Design review of a minibinder against an N-acetyltransferase domain-containing protein

The starting design is an 88-residue minibinder with this sequence: SEQEEEDDDELMDLLEEKAEELMEEMRAKGKNVHSPETLTAIRKVLRAFAKEFLEERGYNVNADDPNNVVEVLDENGKIVKQFRFLHR

Its target is an N-acetyltransferase domain-containing protein, or possibly one domain of it: MSIVPADFVLPAPLETARFRLALLGPEHNESDYAAWTGSMEFIRSLPGWAASSWPEPMTIEANLRDCVSHAERSGSGVDFAYTVLLPDRDEVIGCVYFKPARPARSGAVVVLSWVTAEHSDLDEPLYEAVTRWLAEDWPWSEVEYAPRPARPTDPA

Predicted complex (target, then binder):
Amino acid sequence: MSIVPADFVLPAPLETARFRLALLGPEHNESDYAAWTGSMEFIRSLPGWAASSWPEPMTIEANLRDCVSHAERSGSGVDFAYTVLLPDRDEVIGCVYFKPARPARSGAVVVLSWVTAEHSDLDEPLYEAVTRWLAEDWPWSEVEYAPRPARPTDPA
Amino acid sequence: SEQEEEDDDELMDLLEEKAEELMEEMRAKGKNVHSPETLTAIRKVLRAFAKEFLEERGYNVNADDPNNVVEVLDENGKIVKQFRFLHR
């Protein structure tokens, strides 16, 4: 069930000037819960989320169980969840998921990501940074990650 | 084992396919697929499907947890594996 080779060493978590990633765990529960429950309709509108049952209402206790599950799955390589934090503090502003493709295929994953409505301007930067990270540091040959439209370029 | 990993992948493929079908059926009936009522109904079907699949293959299964999880137990009743579905 692992989506990485047995000898694969996880790369350093992605960091940029505007955000940093860390593996999602129970220590993030309160900030994670506040982040996504405050942005449920916005998350549903983001690329890749239309078919998902989540976001759905749940208790903070249910969210804690979810965070624990994600930490365990990341630890075993079944799939990975990375919380997106502000650079200078542990405030959750999004999440990135690397999941097995279905039907199961070697080297194939689906990637999903969201940001809060307050940080909607980071959705495209996150997509671009994660896309580069996947290409440079992760072992997958087939990645499905719903694209974000590029900003219009300045006239030449 | 290799057979258990193949069973795990097959079950998850079938659960994902069935979840998509059930969500489309609920949408066609005008139901909100994000509501707790609709998702509880879907999860009940998925738990029953996973239970049948695993028991046919000789696993000892608990599917009574209403959260989107089905558990495989060892001979002492200890959880040795979990299947989650309809999660972020």

All structures and binding effects here come from computer modelling, and none is measured.

The binder's first helix lies against a target loop. Asp9 and Asp13 form salt bridges with the target's Arg102, while Met12 and Glu16 rest against it. Along another target loop, the binder's Met23, His34, Pro36 and Leu39 cover the stretch from Ser53 to Pro57, and its Arg43 pairs with the target's Glu56. Near the binder's C-terminus, Arg84 meets the target's Ser69, His87 bonds through its backbone to Lys99, and Arg88 reaches Asp32 and Asp66. Each mutant is built on and compared with the parent sequence, meaning the best design so far. Swaps always name binder residues.

Introducing His34 to Arg and Arg84 to Tyr together greatly decreases predicted affinity. His34, in a binder loop, lies against the target's Arg44 and Ser53 and hydrogen bonds to the backbone of Ser53 and Pro55. Arginine bonds to the backbone of Trp49 and Ser52 instead, and brings a positive charge close to Arg44. On the third strand, Tyr84 touches the target's Ser69 and Arg73 but lacks the old hydrogen bond to Ser69. The binder's Met23 also leaves Ser53, and its Arg88 loses a bond to Asn63. This mutant cannot apportion the blame, and both swaps are dropped.

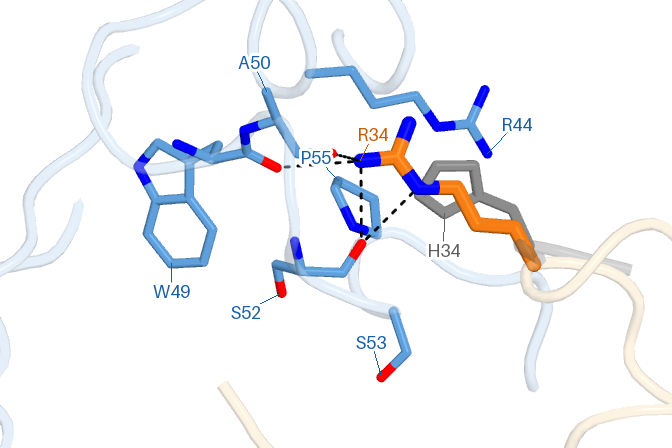
His34 to Arg near the target's Arg44, Ser52 and Ser53, with the old side chain in gray, the new one in orange and target residues in blue. In every panel, a dashed line is a polar contact in that particular model; the text goes by what most predictions agree on, which may be fewer bonds.

As a result of His34 to Arg alone, computed affinity decreases. The histidine's packing and backbone hydrogen bonds vanish, leaving only a like charge near the target's Arg44. Lost fit and repulsion probably both contribute. The fall is smaller than with the pair, so Tyr84 offers no rescue in that setting. His34 stays.

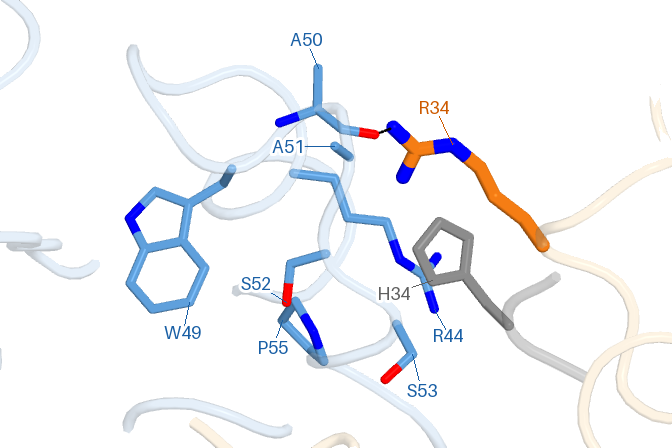
His34 to Arg beside the target's Arg44 and the loop from Trp49 to Pro55.

Arg88 to Val seems to diminish affinity sharply in the model, which can no longer place the binder reliably. The terminal arginine bridges to the target's Asp32 and Asp66, lies against Trp54 and Tyr97, and hydrogen bonds to Asn63 and Tyr97. A long, positive side chain suits this acidic and aromatic site. Valine has neither the reach nor the charge, which likely explains the loss, and Arg88 is kept.

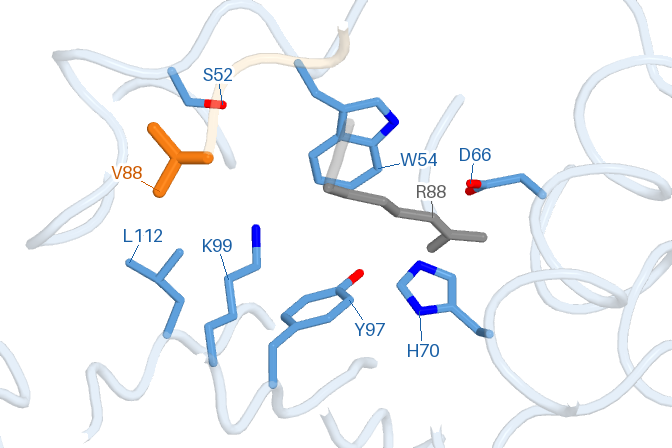
Arg88 to Val, laid onto the earlier design's pose, with the target's Trp54, Asp66, His70 and Tyr97.

After Glu21 to Lys, the binder is predicted to hold the target about as tightly as the parent sequence does. Neither side chain makes lasting contact from this spot on the first helix, so the charge reversal apparently goes unfelt. The swap is not adopted.

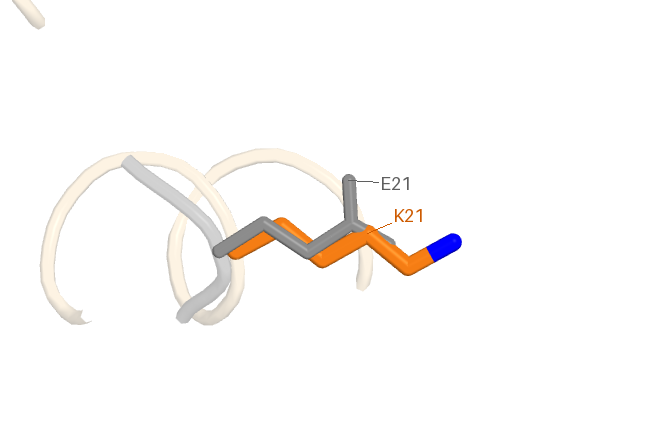
Glu21 to Lys, with no target residue near enough to draw.

With Arg84 to Asn, the modelled binder holds the target far less firmly. The shorter asparagine gives up the hydrogen bond and packing with the target's Ser69 and only grazes Arg73. The binder's Leu86 gains a backbone bond to Ser53, but His34 loses its bond to Pro55, and Arg88 loses its links to Asp66 and His70. Shortening this side chain may unsettle the wider interface. The parent sequence stands.

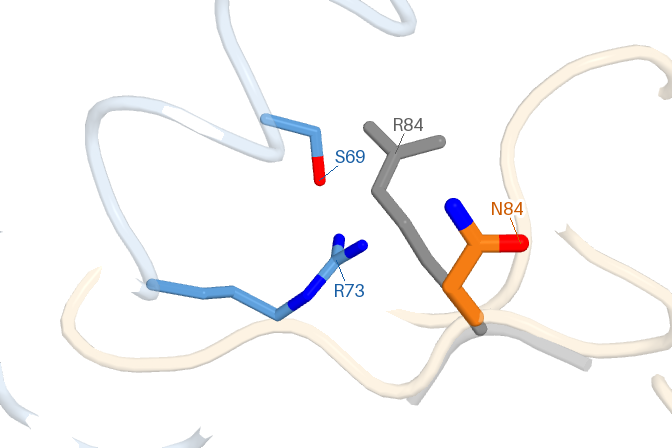
Arg84 to Asn near the target's Ser69 and Arg73.

Introducing Leu39 to Asn and His87 to Trp lowers predicted affinity steeply, leaving no dependable binding arrangement. In the parent sequence, Leu39 on the second helix fits against the target's Ser53 and Glu56, and His87 bonds through its backbone to Lys99. Asparagine may fill the leucine's space poorly, or tryptophan may crowd the binder's tail. The two effects cannot be separated, and neither swap is kept.

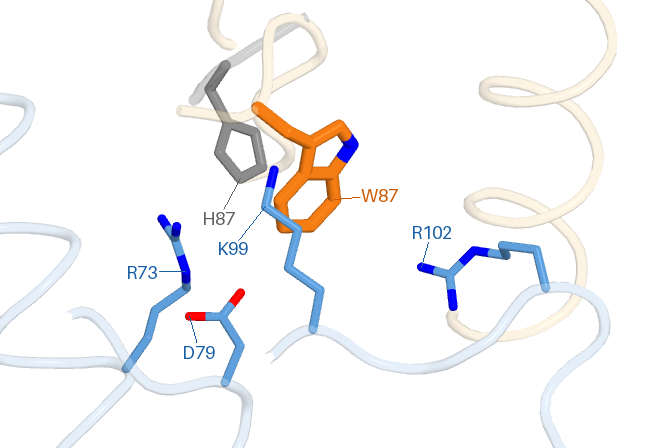
His87 to Trp with the target's Arg73, Asp79, Lys99 and Arg102.

As a result of Gln82 to Lys, predicted affinity increases. Glutamine makes no consistent contact from the third strand, whereas the longer, positive lysine forms a salt bridge with the target's Glu72. That new pairing is the likely source of the gain, even though the binder's Arg88 loses its bridge to Asp66. This mutant becomes the parent sequence, and in its model the binder's Arg84 pairs with Asp66.

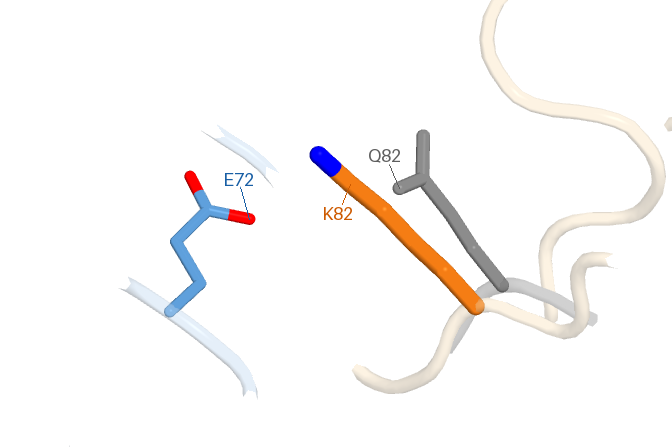
Gln82 to Lys beside the target's Glu72.

His87 to Thr seems to leave computed affinity intact. In the current parent sequence, the histidine only brushes the target's His70, Arg73 and Lys99, and threonine just brushes Lys99. The ring appears to contribute little, but its removal brings no clear gain, so the parent sequence is unchanged.

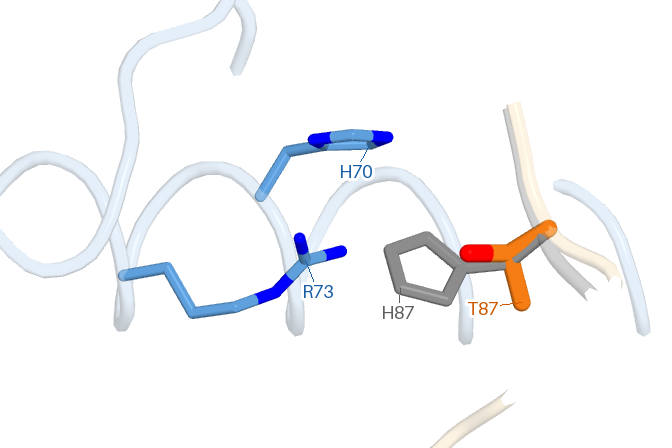
His87 to Thr near the target's His70 and Arg73.

After Pro36 to Arg and Arg84 to Val, the binder is expected to hold on much more loosely than the parent sequence. Pro36, on the second helix, nestles against the target's Pro57, which arginine scarcely reaches. Val84 touches Arg73 but cannot keep the salt bridge to Asp66. The binder's His87 and Arg88 gain contacts with Arg73 and His70 respectively, while its Asn67 loses a hydrogen bond to Arg65. The result echoes the short asparagine at position 84, though losing the proline could matter as much. Both swaps are discarded.

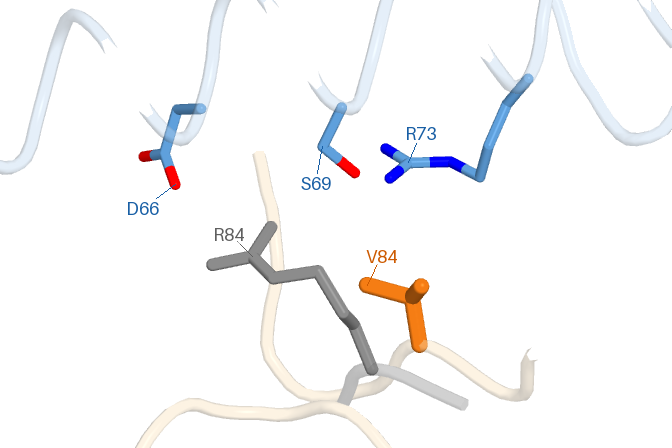
Arg84 to Val with the target's Asp66, Ser69 and Arg73.

With His34 to Arg and Ala41 to Glu, the binder's predicted hold is far weaker. Arg34 again sits near the target's Arg44 and shifts its hydrogen bonds to the backbone of Trp49 and Ser52. The binder's Met23 loses Ser53, while its His87 gains a bond to Arg73. Position 41, on the second helix, has no regular target contact with either side chain. Arg34 is the likelier culprit given its earlier result alone, though Glu41 could add to the damage. Neither is retained.

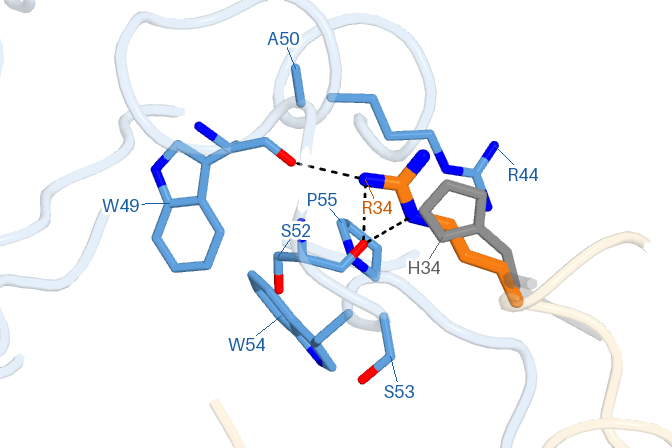
His34 to Arg with the target's Arg44, Trp49, Ser52 and Ser53.

Introducing Glu16 to Arg causes a large drop in computed affinity. Both side chains lie against the target's Arg102 from the first helix, but the swap turns an opposite charge into a like one. The binder's Arg84 also ends up near the target's positive Arg73. Glu16 probably helps electrostatically even without a salt bridge, and it stays.

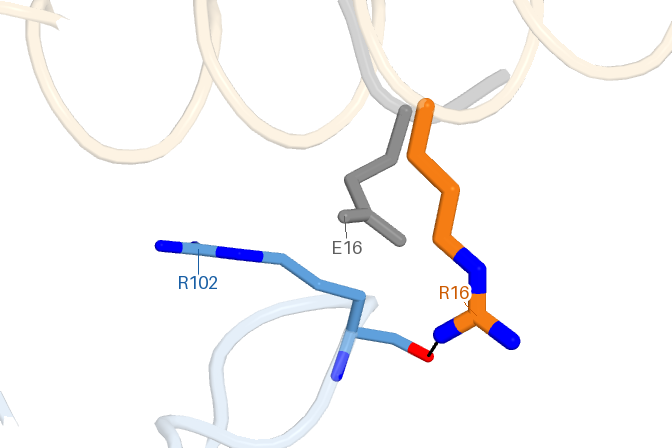
Glu16 to Arg beside the target's Arg102.

As a result of His34 to Phe, predicted affinity falls heavily and the binder's placement becomes uncertain. Phenylalanine keeps a flat ring but has no nitrogens to bond with the target backbone at Ser53 and Pro55. Taken with the arginine mutants, this suggests that the site needs histidine's combination of compact shape and polar atoms. The swap is rejected.

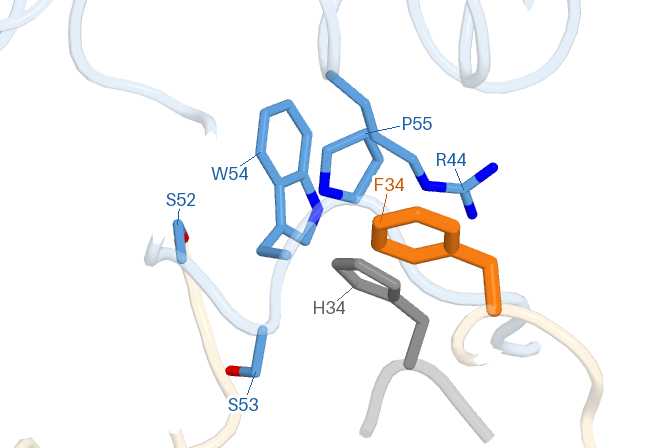
His34 to Phe with the target's Arg44 and Ser52 through Pro55.

Glu5 to Gln seems to diminish modelled affinity. Near the start of the first helix, glutamate only skims the target's Met1, while glutamine sits more closely against it. These contacts do not explain the decline, and Glu5 remains.

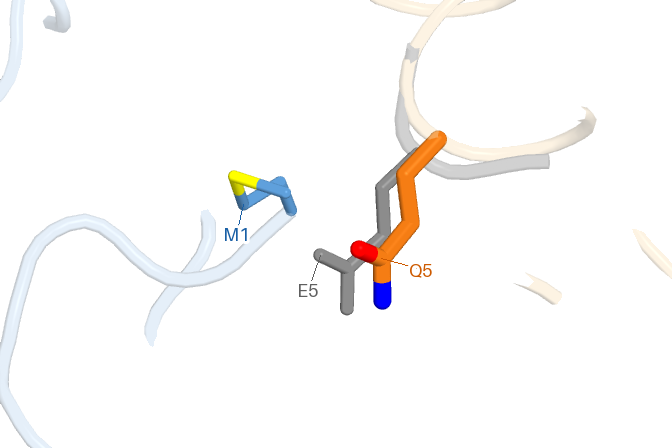
Glu5 to Gln near the target's Met1.

After Asp13 to Arg, the binder is predicted to hold on far more loosely than the parent sequence, with no trustworthy fit to the target. Asp13 bridges to the target's Arg102, touches Pro103 and accepts a hydrogen bond from the backbone of Ala104. Arginine is poorly suited to that bond and would probably repel Arg102. Asp13 is retained.

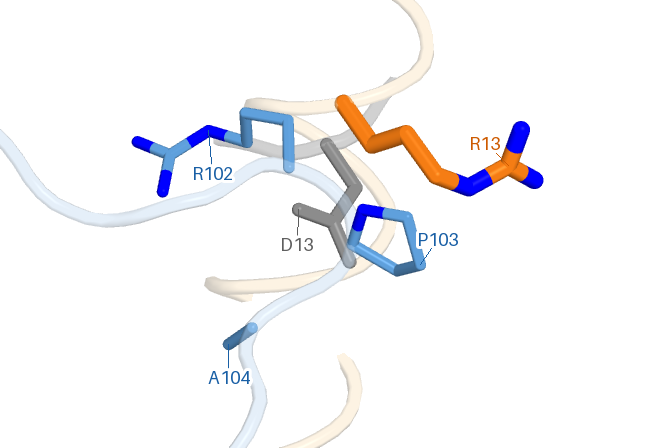
Asp13 to Arg with the target's Arg102, Pro103 and Ala104.

With Arg84 to Tyr and His87 to Thr, the modelled binder holds the target more firmly. Tyr84 trades the salt bridge to the target's Asp66 for packing against Ser69 and Arg73 and a hydrogen bond to Glu72. Thr87 settles against Arg73 and bonds through its backbone to Lys99. The binder's Arg88 regains Asp66, although its backbone bond to His70 is lost, as is the bond from the binder's Asn67 to Arg65. Thr87 alone is neutral on this parent sequence, so the gain appears to need the tyrosine, possibly in partnership with threonine. Tyrosine's earlier appearance came with Arg34 and without Lys82, so context may matter. Both swaps join Lys82 in the new parent sequence.

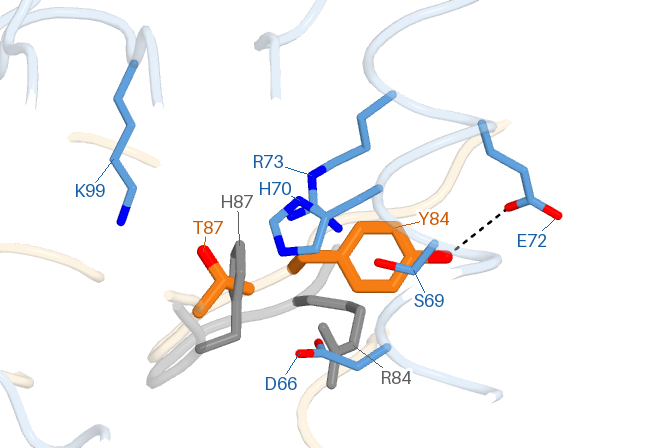
Arg84 to Tyr and His87 to Thr with the target's Asp66, Ser69, Glu72, Arg73 and Lys99.

Introducing Lys29 to Ala and Glu52 to Lys leaves predicted affinity essentially unchanged. These positions, on the first and second helices, make no persistent target contact before or after, which fits the result. Neither swap is carried forward.

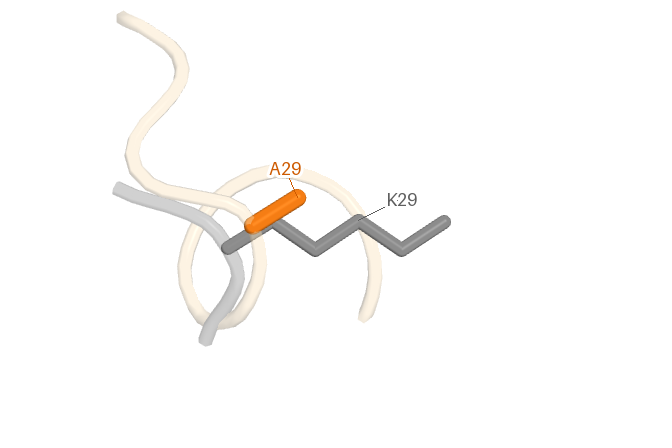
Lys29 to Ala, with no target residue close enough to show.

After Ala19 to Gln, computed affinity holds. Neither residue engages the target from this part of the first helix. The binder's Arg88 loses its bridge to Asp66 at no evident cost, suggesting that this particular link is dispensable. The parent sequence stays as it is.

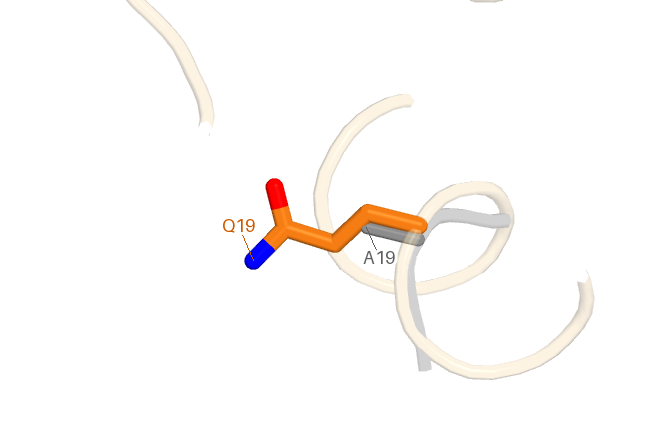
Ala19 to Gln, with no target residue within drawing range.

The best design carries Gln82 to Lys, Arg84 to Tyr and His87 to Thr. It has a confidently modelled interface and is predicted to bind better than the start. Its sequence is: SEQEEEDDDELMDLLEEKAEELMEEMRAKGKNVHSPETLTAIRKVLRAFAKEFLEERGYNVNADDPNNVVEVLDENGKIVKKFYFLTR

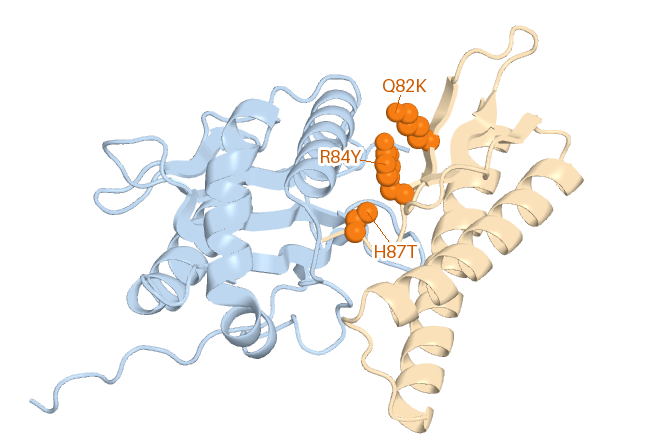
The whole final complex, with the target in pale blue, the binder in pale orange and the side chains that differ from the start as orange spheres.

The predictions favor a binder that meets the target's Arg102 with acidic side chains, especially Asp13 and Glu16, supported by Asp9. They favor histidine at binder position 34 for the target backbone around Ser53 and Pro55, and a long, positive Arg88 for the site formed by Asp32, Asp66, Trp54 and Tyr97. Pro36 and Leu39 are worth preserving, though each is only changed alongside another swap, and Glu5 is preferred to glutamine for unclear reasons.

The predicted gains lie along the target helix bearing Ser69, Glu72 and Arg73. It favors a positive Lys82 opposite Glu72 and a large side chain capable of hydrogen bonding at position 84, best as tyrosine paired with Thr87. The changes to avoid are positive charge facing the target's Arg44 or Arg102, a nonpolar ring at binder position 34, and short side chains at 84 or 88. The swaps tried at 19, 21, 29 and 52, away from the interface, make little predicted difference.